Student: The target is a DUF3291 domain-containing protein from Pseudoflavitalea sp. G-6-1-2: MMEFHLAQINIAKMLAPADSPVMAEFMDNLDRINAIADQSEGFVWRLQEEAGNATSVRVYNDDFILVNMSVWTNADTLHQFTYQTAHSDIMRKRRQWFEKMQQMHMVLWYIPAGTTPSVEEAVARLDHVRQHGDTPYAFGFRSRFTPEQAREYINA

The starting design is an 88-residue minibinder: SIFSLEELENGGNKKAYKALHEFMMEFDFFPDSEEEMKEFEKLLKDAVENGDIEGFAEFVGIDLDDPNQLASLQDFLSEMKKLKEELQ

The predicted pose of the binder on its target:
């Protein structure tokens, strides 16, 4: 009997280098937001490097793209975390730090509980949703796919 | 009002707030001033009530030439229209 957790990745393209004055307020708050996630109901894991965040991780050969990837027990726990942070100045100020991307910037997918996704897997999921729209393999925040639908999709 | 972000955040229609929050997360759009919030609400209302989606899509940054983004937008607007009709 395989239990699933929910993985998510989001990317954002910085308007300036990470160590610049433009990005300073975002970077000063990054540890606080990560700490909120770490203490949230249903939090399982997040991608982090030596500094305790993922700011050194690179995707799409672009030094200006920041990555945030995490695993949650289910969609409700991830959504609850996002509601908790929705009123923050960080979300309201995103356009001061990051440009609006022309393609989908985030994707969700199910993984076997107790595993962690790789960056390569996450990029493949994001590429898939950009190309095909929402499927049980890779889907957006508004989709209501279940672990059973994902299991069936993989076995087909 | 179902289109007022302030009312929804202060305990208004929970289903409408959930739909709006999920839309804002999916399209990475969060109003960052009172002026932007009012324009968002006006354009959303026009899109839902009158089917005038071009102004709303441009304001949010939605690519109507991408069939996946268009489908997601239409699904969201249909959900908001249904919720508005349930209040009558």
């Amino acid at each position: 009997m395989m239990e699933f957790h929910l993985a998510q990745i989001n990317i954002a393209k910085m308007l300036a280098p990470a160590d610049s004055p433009v990005m300073a307020e975002f970077m000063d708050n990054l540890d606080r937001i990560n700490a909120i996630a770490d203490q949230s109901e249903g939090f399982v894991w997040r991608l982090q490097e030596e500094a305790g965040n993922a700011t050194s991780v690179r995707v799409y050969n672009d030094d200006f793209i920041l990555v945030n990837m995490s695993v949650w027990t289910n969609a409700d726990t991830l959504h609850q975390f996002t509601y908790q942070t929705a009123h923050s100045d960080i979300m309201r100020k995103r356009r001061q730090w990051f440009e609006k991307m022309q393609q989908m910037h985030m994707v969700l997918w199910y993984i076997p509980a107790g595993t962690t996704p790789s960056v390569e897997e996450a990029v493949a999921r994001l590429d898939h949703v950009r190309q095909h729209g929402d499927t049980p393999y890779a889907f957006g925040f508004r989709s209501r796919f279940t672990p059973e639908q994902a299991r069936e999709y993989i076995n087909a | 009002s179902i289109f007022s972000l302030e009312e929804l955040e202060n305990g208004g229609n929970k289903k409408a707030y959930k739909a709006l929050h999920e839309f804002m997360m999916e399209f990475d759009f969060f109003p960052d001033s009172e002026e932007e919030m009012k324009e968002f609400e006006k354009l959303l209302k026009d899109a839902v009530e009158n089917g005038d989606i071009e102004g709303f899509a441009e304001f949010v940054g939605i690519d109507l030439d991408d069939p996946n983004q268009l489908a997601s937008l239409q699904d969201f607007l249909s959900e908001m229209k249904k919720l508005k009709e349930e209040l009558q």

How does it sit?

Tutor: All structures and binding effects here are predicted, not measured. Binder helix 2 lays H21, E22, M25 and E26 across target T82, Y83, F141 and R142. The following loop meets target M91, R94 and R95, while helix 5 brings F76 and E79 against target R142.

Student: Binder H21 hydrogen-bonds to target T82 and touches Y83, while binder N68 rests on target G133. What about H21F with N68Q?

Tutor: The pair is expected to hurt. F21 touches target T82, A86 and F141, and Q68 stays on G133. Losing histidine's hydrogen bond may matter, but neither edit is isolated.

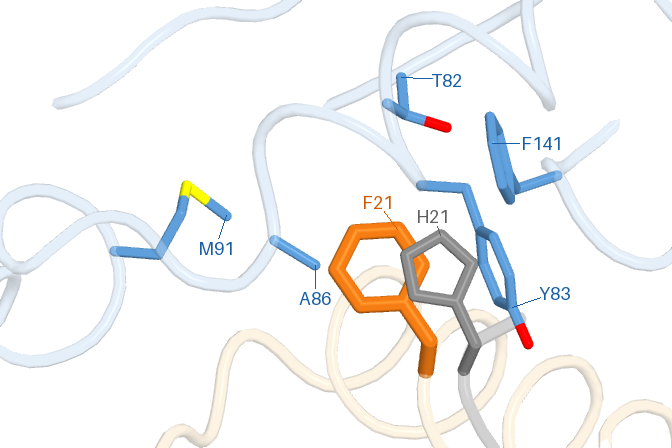
H21F near target T82, Y83 and F141, with the old side chain gray, the new orange and target residues blue. Throughout, dashed lines are the polar contacts of just the one model drawn; the discussion ignores those that don't recur across predictions.

Student: In the binder's loop, P31 grazes target R92. What does P31S do?

Tutor: It is computed to be favorable, and this variant becomes the incumbent, the design carried forward. Serine also just grazes R92, but binder Y17 and K18 now meet target Y83. Perhaps a more flexible loop lets helix 2 settle differently.

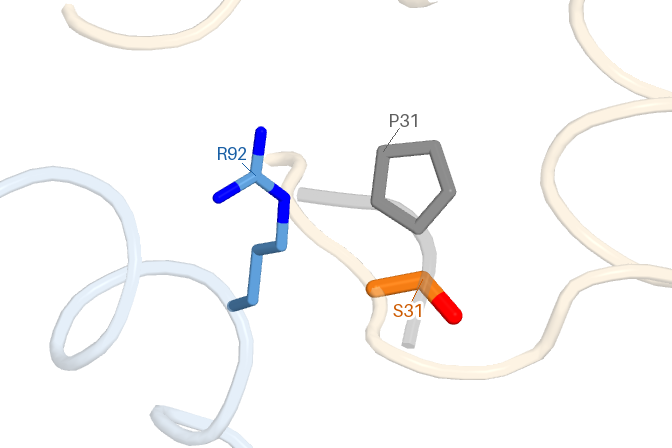
P31S beside target R92.

Student: Binder D32 lies against target R92, bonds to it backbone to backbone, and hydrogen-bonds to target Q96. How does D32S fare?

Tutor: It is expected to hurt. Serine keeps the R92 contacts but loses Q96, probably because it is too short to reach.

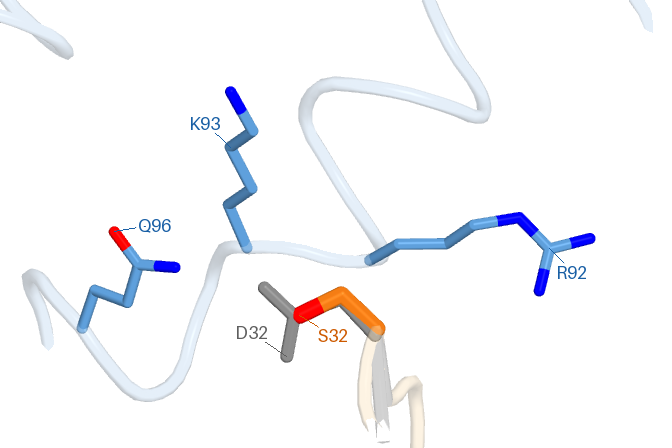
D32S with target R92, K93 and Q96.

Student: Binder M25 nestles among target T82, H87, M91 and F141. What about M25F?

Tutor: That edit is computed to be unfavorable. The ring touches target M91, M106 and F141 but leaves T82 and H87, and binder H21 loses a hydrogen bond to T82. Flexible methionine likely fits this space better.

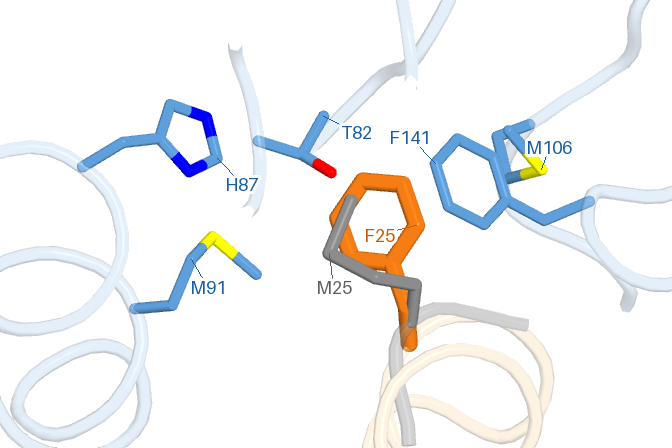
M25F among target T82, H87, M91, M106 and F141.

Student: Binder Y17 leans on target Y83, and binder N68 on target G133. Suppose Y17M and N68Y come together?

Tutor: Together they are expected to hurt. Y68 adds target H132, but M17 has no lasting contact, and binder K18 also leaves Y83. Uncovering Y83 may be the cost, though the edits cannot be separated.

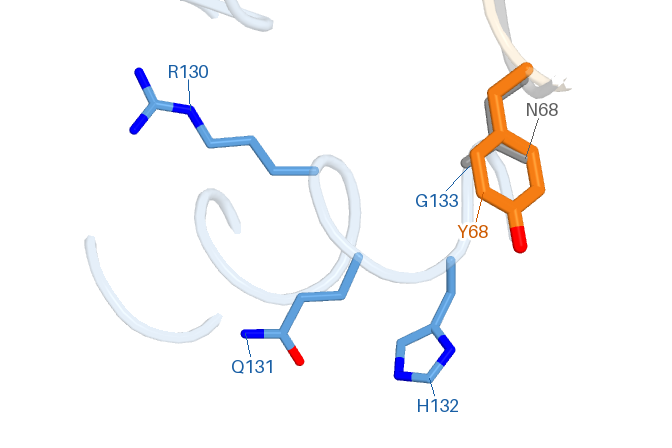
N68Y near target H132 and G133.

Student: In the incumbent's helix 1, E9 forms a salt bridge with target R92. And E9A?

Tutor: It is computed to be neutral, so the incumbent stays. Alanine makes no regular target contact, suggesting that the bridge contributes little.

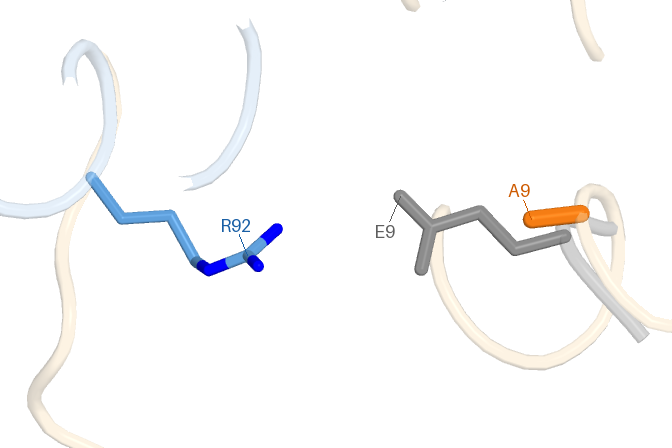
E9A beside target R92.

Student: Binder E22 hydrogen-bonds to target H79 and Y83, touches F141 and R142, and pairs with R144. What happens with E22W?

Tutor: Tryptophan is expected to hurt. It keeps most of those neighbours and the Y83 hydrogen bond, but cannot form the R144 salt bridge. Charge seems more useful here than bulk.

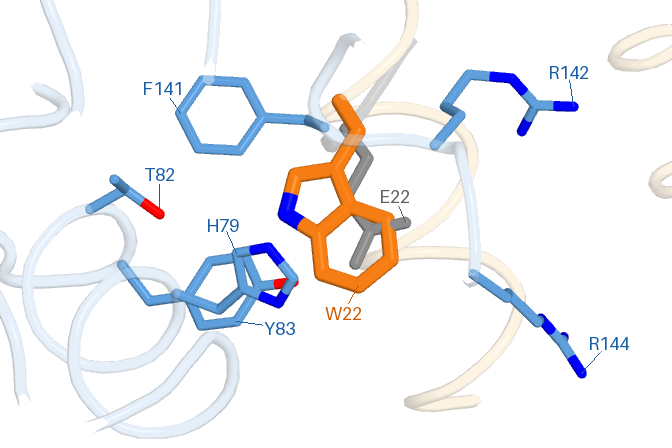
E22W among target H79, Y83, F141, R142 and R144.

Student: On binder helix 5, F76 lies against target R142. What about F76L?

Tutor: It is computed to be strongly unfavorable. Leucine loses contact with R142, although binder E26 and S72 gain polar links to it. Those apparently cannot replace direct packing against the arginine.

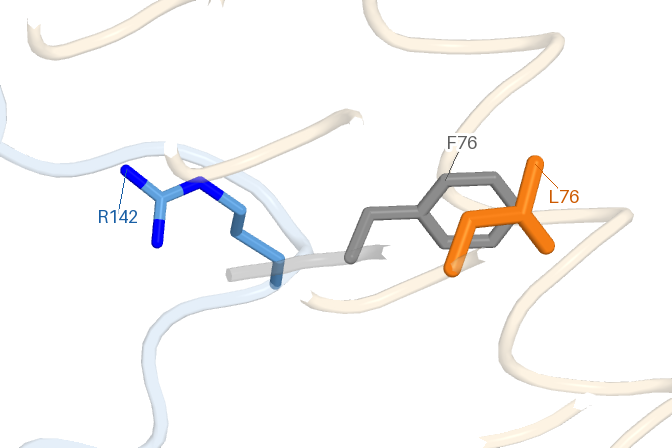
F76L beside target R142.

Student: Binder E26 touches target M104, G140 and R142 and hydrogen-bonds to the backbone of F141 and R142, but sits near the target's acidic D134. How does E26I do?

Tutor: It is expected to hurt greatly. Isoleucine touches only R142. The backbone hydrogen bonds, impossible for a hydrocarbon side chain, likely outweigh any repulsion from D134.

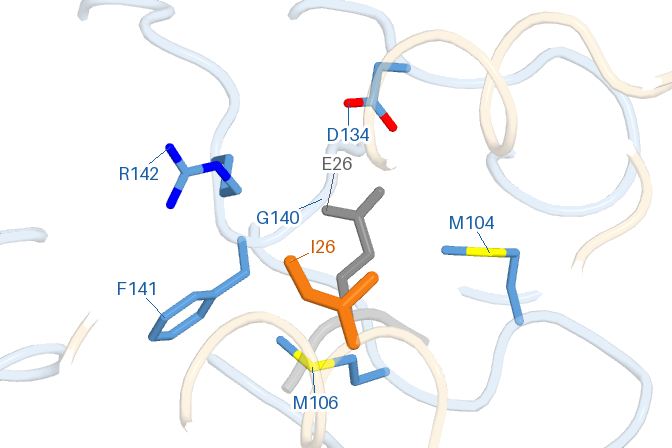
E26I with target M104, D134, F141 and R142.

Student: What about E22D with L83I? Binder E22 has that bridge to target R144, while L83, in binder helix 5, has no persistent target contact.

Tutor: This variant is computed to be favorable, so both edits join the incumbent. D22 gives up target H79 and R142, keeps the R144 bridge and Y83 hydrogen bond, and now rests against Y83. Binder F23 and S72 gain contacts with R142, while I83 stays off the interface. A shorter acid may allow a closer fit, but I83 could contribute through internal packing.

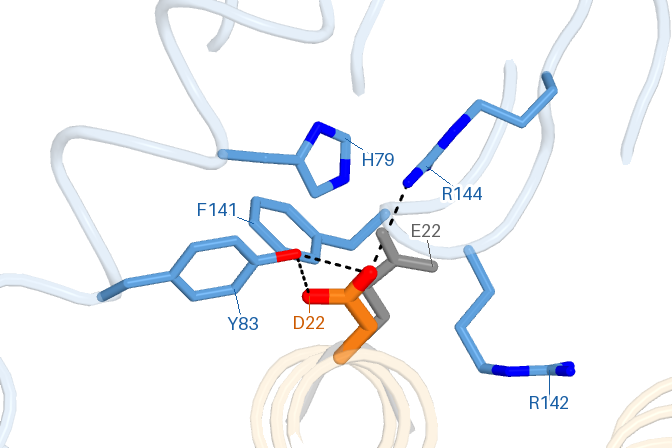
E22D among target H79, Y83, F141, R142 and R144.

Student: Binder N68 still touches target G133. What does N68F change?

Tutor: It is expected neither to help nor to hurt, so N68 stays. The ring also reaches target H132, but covering that patch seems to offer little.

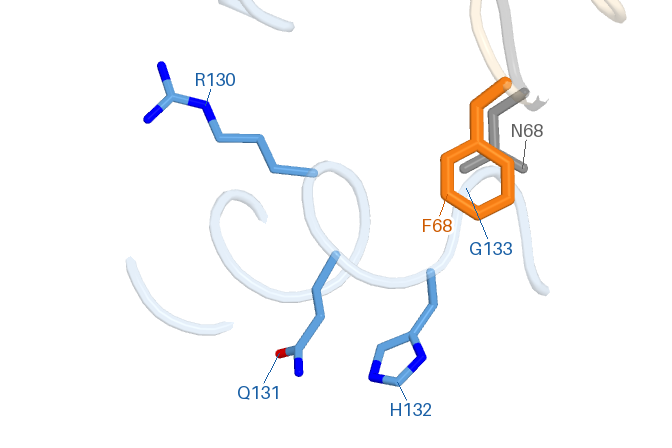
N68F near target H132 and G133.

Student: The binder's loop residue D28 forms a salt bridge with target R94 and touches H105. And D28E?

Tutor: The longer acid is computed to be unfavorable. Both contacts survive, and its backbone gains a hydrogen bond to target K100. Binder D22 packs less against target Y83, but the contacts offer no clear explanation.

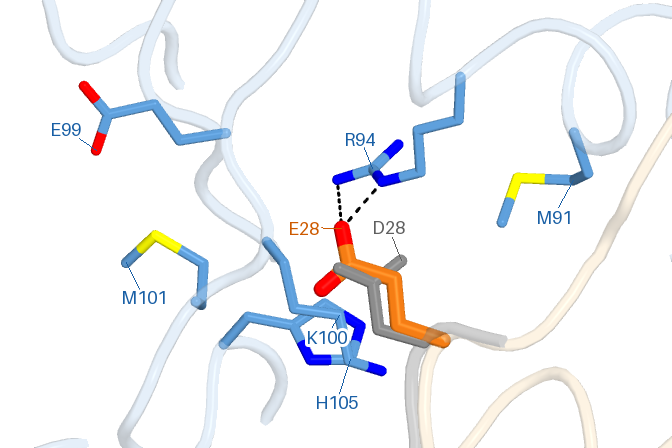
D28E with target R94, K100 and H105.

Student: In binder helix 4, V60 only brushes target K100. What about V60A?

Tutor: No real change is expected, and valine stays. Alanine likewise skims K100, so the position is probably peripheral.

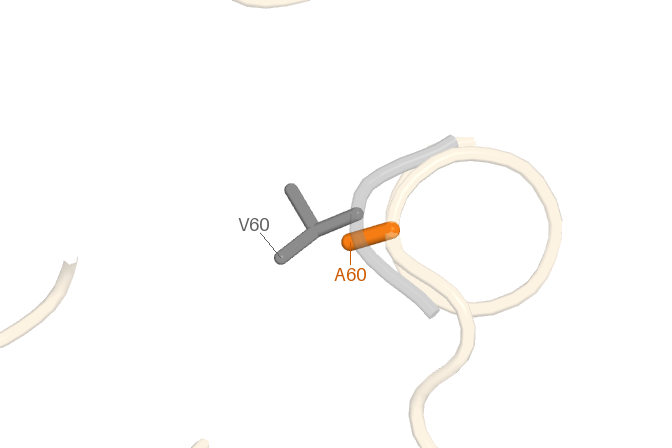
V60A, with no target residue close enough to draw.

Student: Binder F76 still rests on target R142. How does F76V fare?

Tutor: It is computed to be neutral, leaving F76 in place. Unlike leucine, valine retains the R142 contact, suggesting that packing matters more than aromaticity. However, this incumbent also carries E22D and L83I, so the comparison is imperfect.

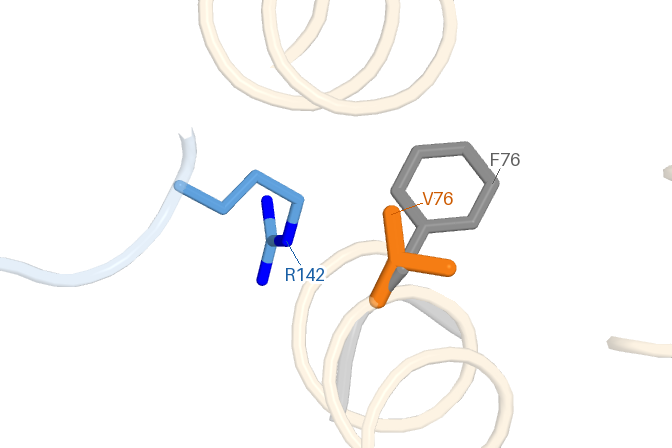
F76V beside target R142.

Student: Q69, in the incumbent's helix 5, has no consistent target contact. What does Q69R do?

Tutor: It is expected to help and enters the incumbent. Arginine hydrogen-bonds to the backbone of target Q102 and lies against M104. Its long side chain plausibly supplies both reach and packing surface.

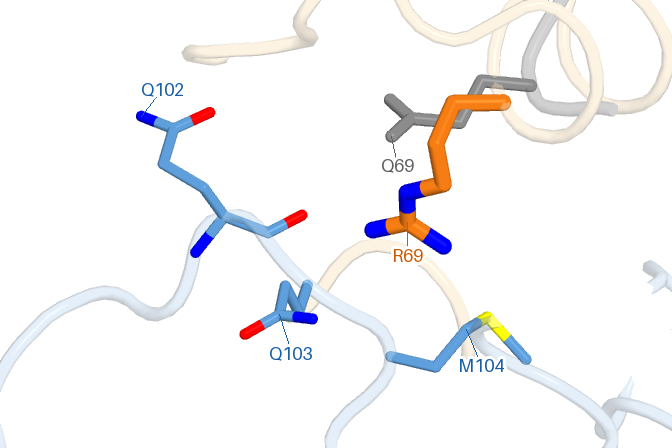
Q69R with target Q102, Q103 and M104.

Student: Binder D32 still holds target R92 and Q96. What about D32W?

Tutor: That edit is computed to be strongly unfavorable. The binder shifts, and W32 meets target R95 and K100 instead. Binder Y17 leaves target Y83, and binder D22 loses its bridge to target R144. The bulky ring probably cannot fit the original arrangement.

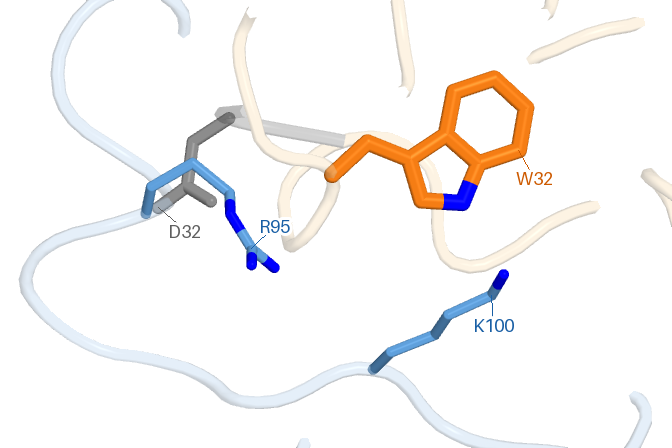
D32W near target R95 and K100, with the old binder laid onto the new pose.

Student: Which design is best overall?

Tutor: The incumbent with P31S, E22D, L83I and Q69R is computed to be far more favorable than the start, with a confidently predicted interface: SIFSLEELENGGNKKAYKALHDFMMEFDFFSDSEEEMKEFEKLLKDAVENGDIEGFAEFVGIDLDDPNRLASLQDFLSEMKKIKEELQ

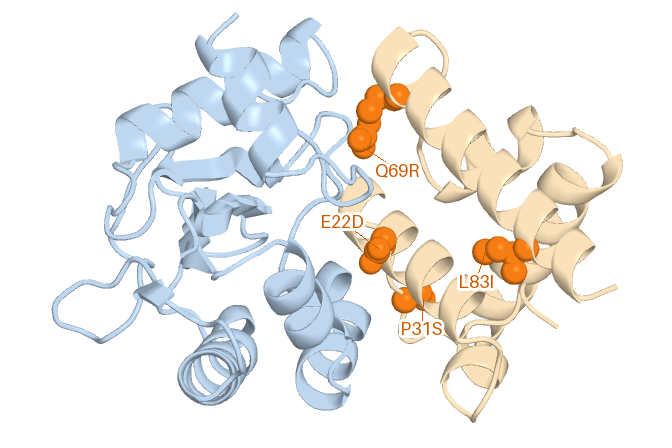
The final complex, with the target pale blue, the binder pale orange and changed side chains as orange spheres.

Student: What does this target want from a binder?

Tutor: The predictions favor well-placed acids on the binder: E26 for the target backbone at F141 and R142, D22 for target R144, D28 rather than glutamate for target R94, and D32 for target Q96. They favor flexible methionine at binder position 25, serine at 31, arginine at 69 reaching target Q102, and a hydrophobic side chain at 76 that stays against R142. Binder H21 and Y17 seem worth keeping by target T82 and Y83, though that evidence comes from paired edits. Avoid bulky aromatics at binder positions 22, 25 and 32, and avoid trading E26's hydrogen bonds for a hydrophobic side chain.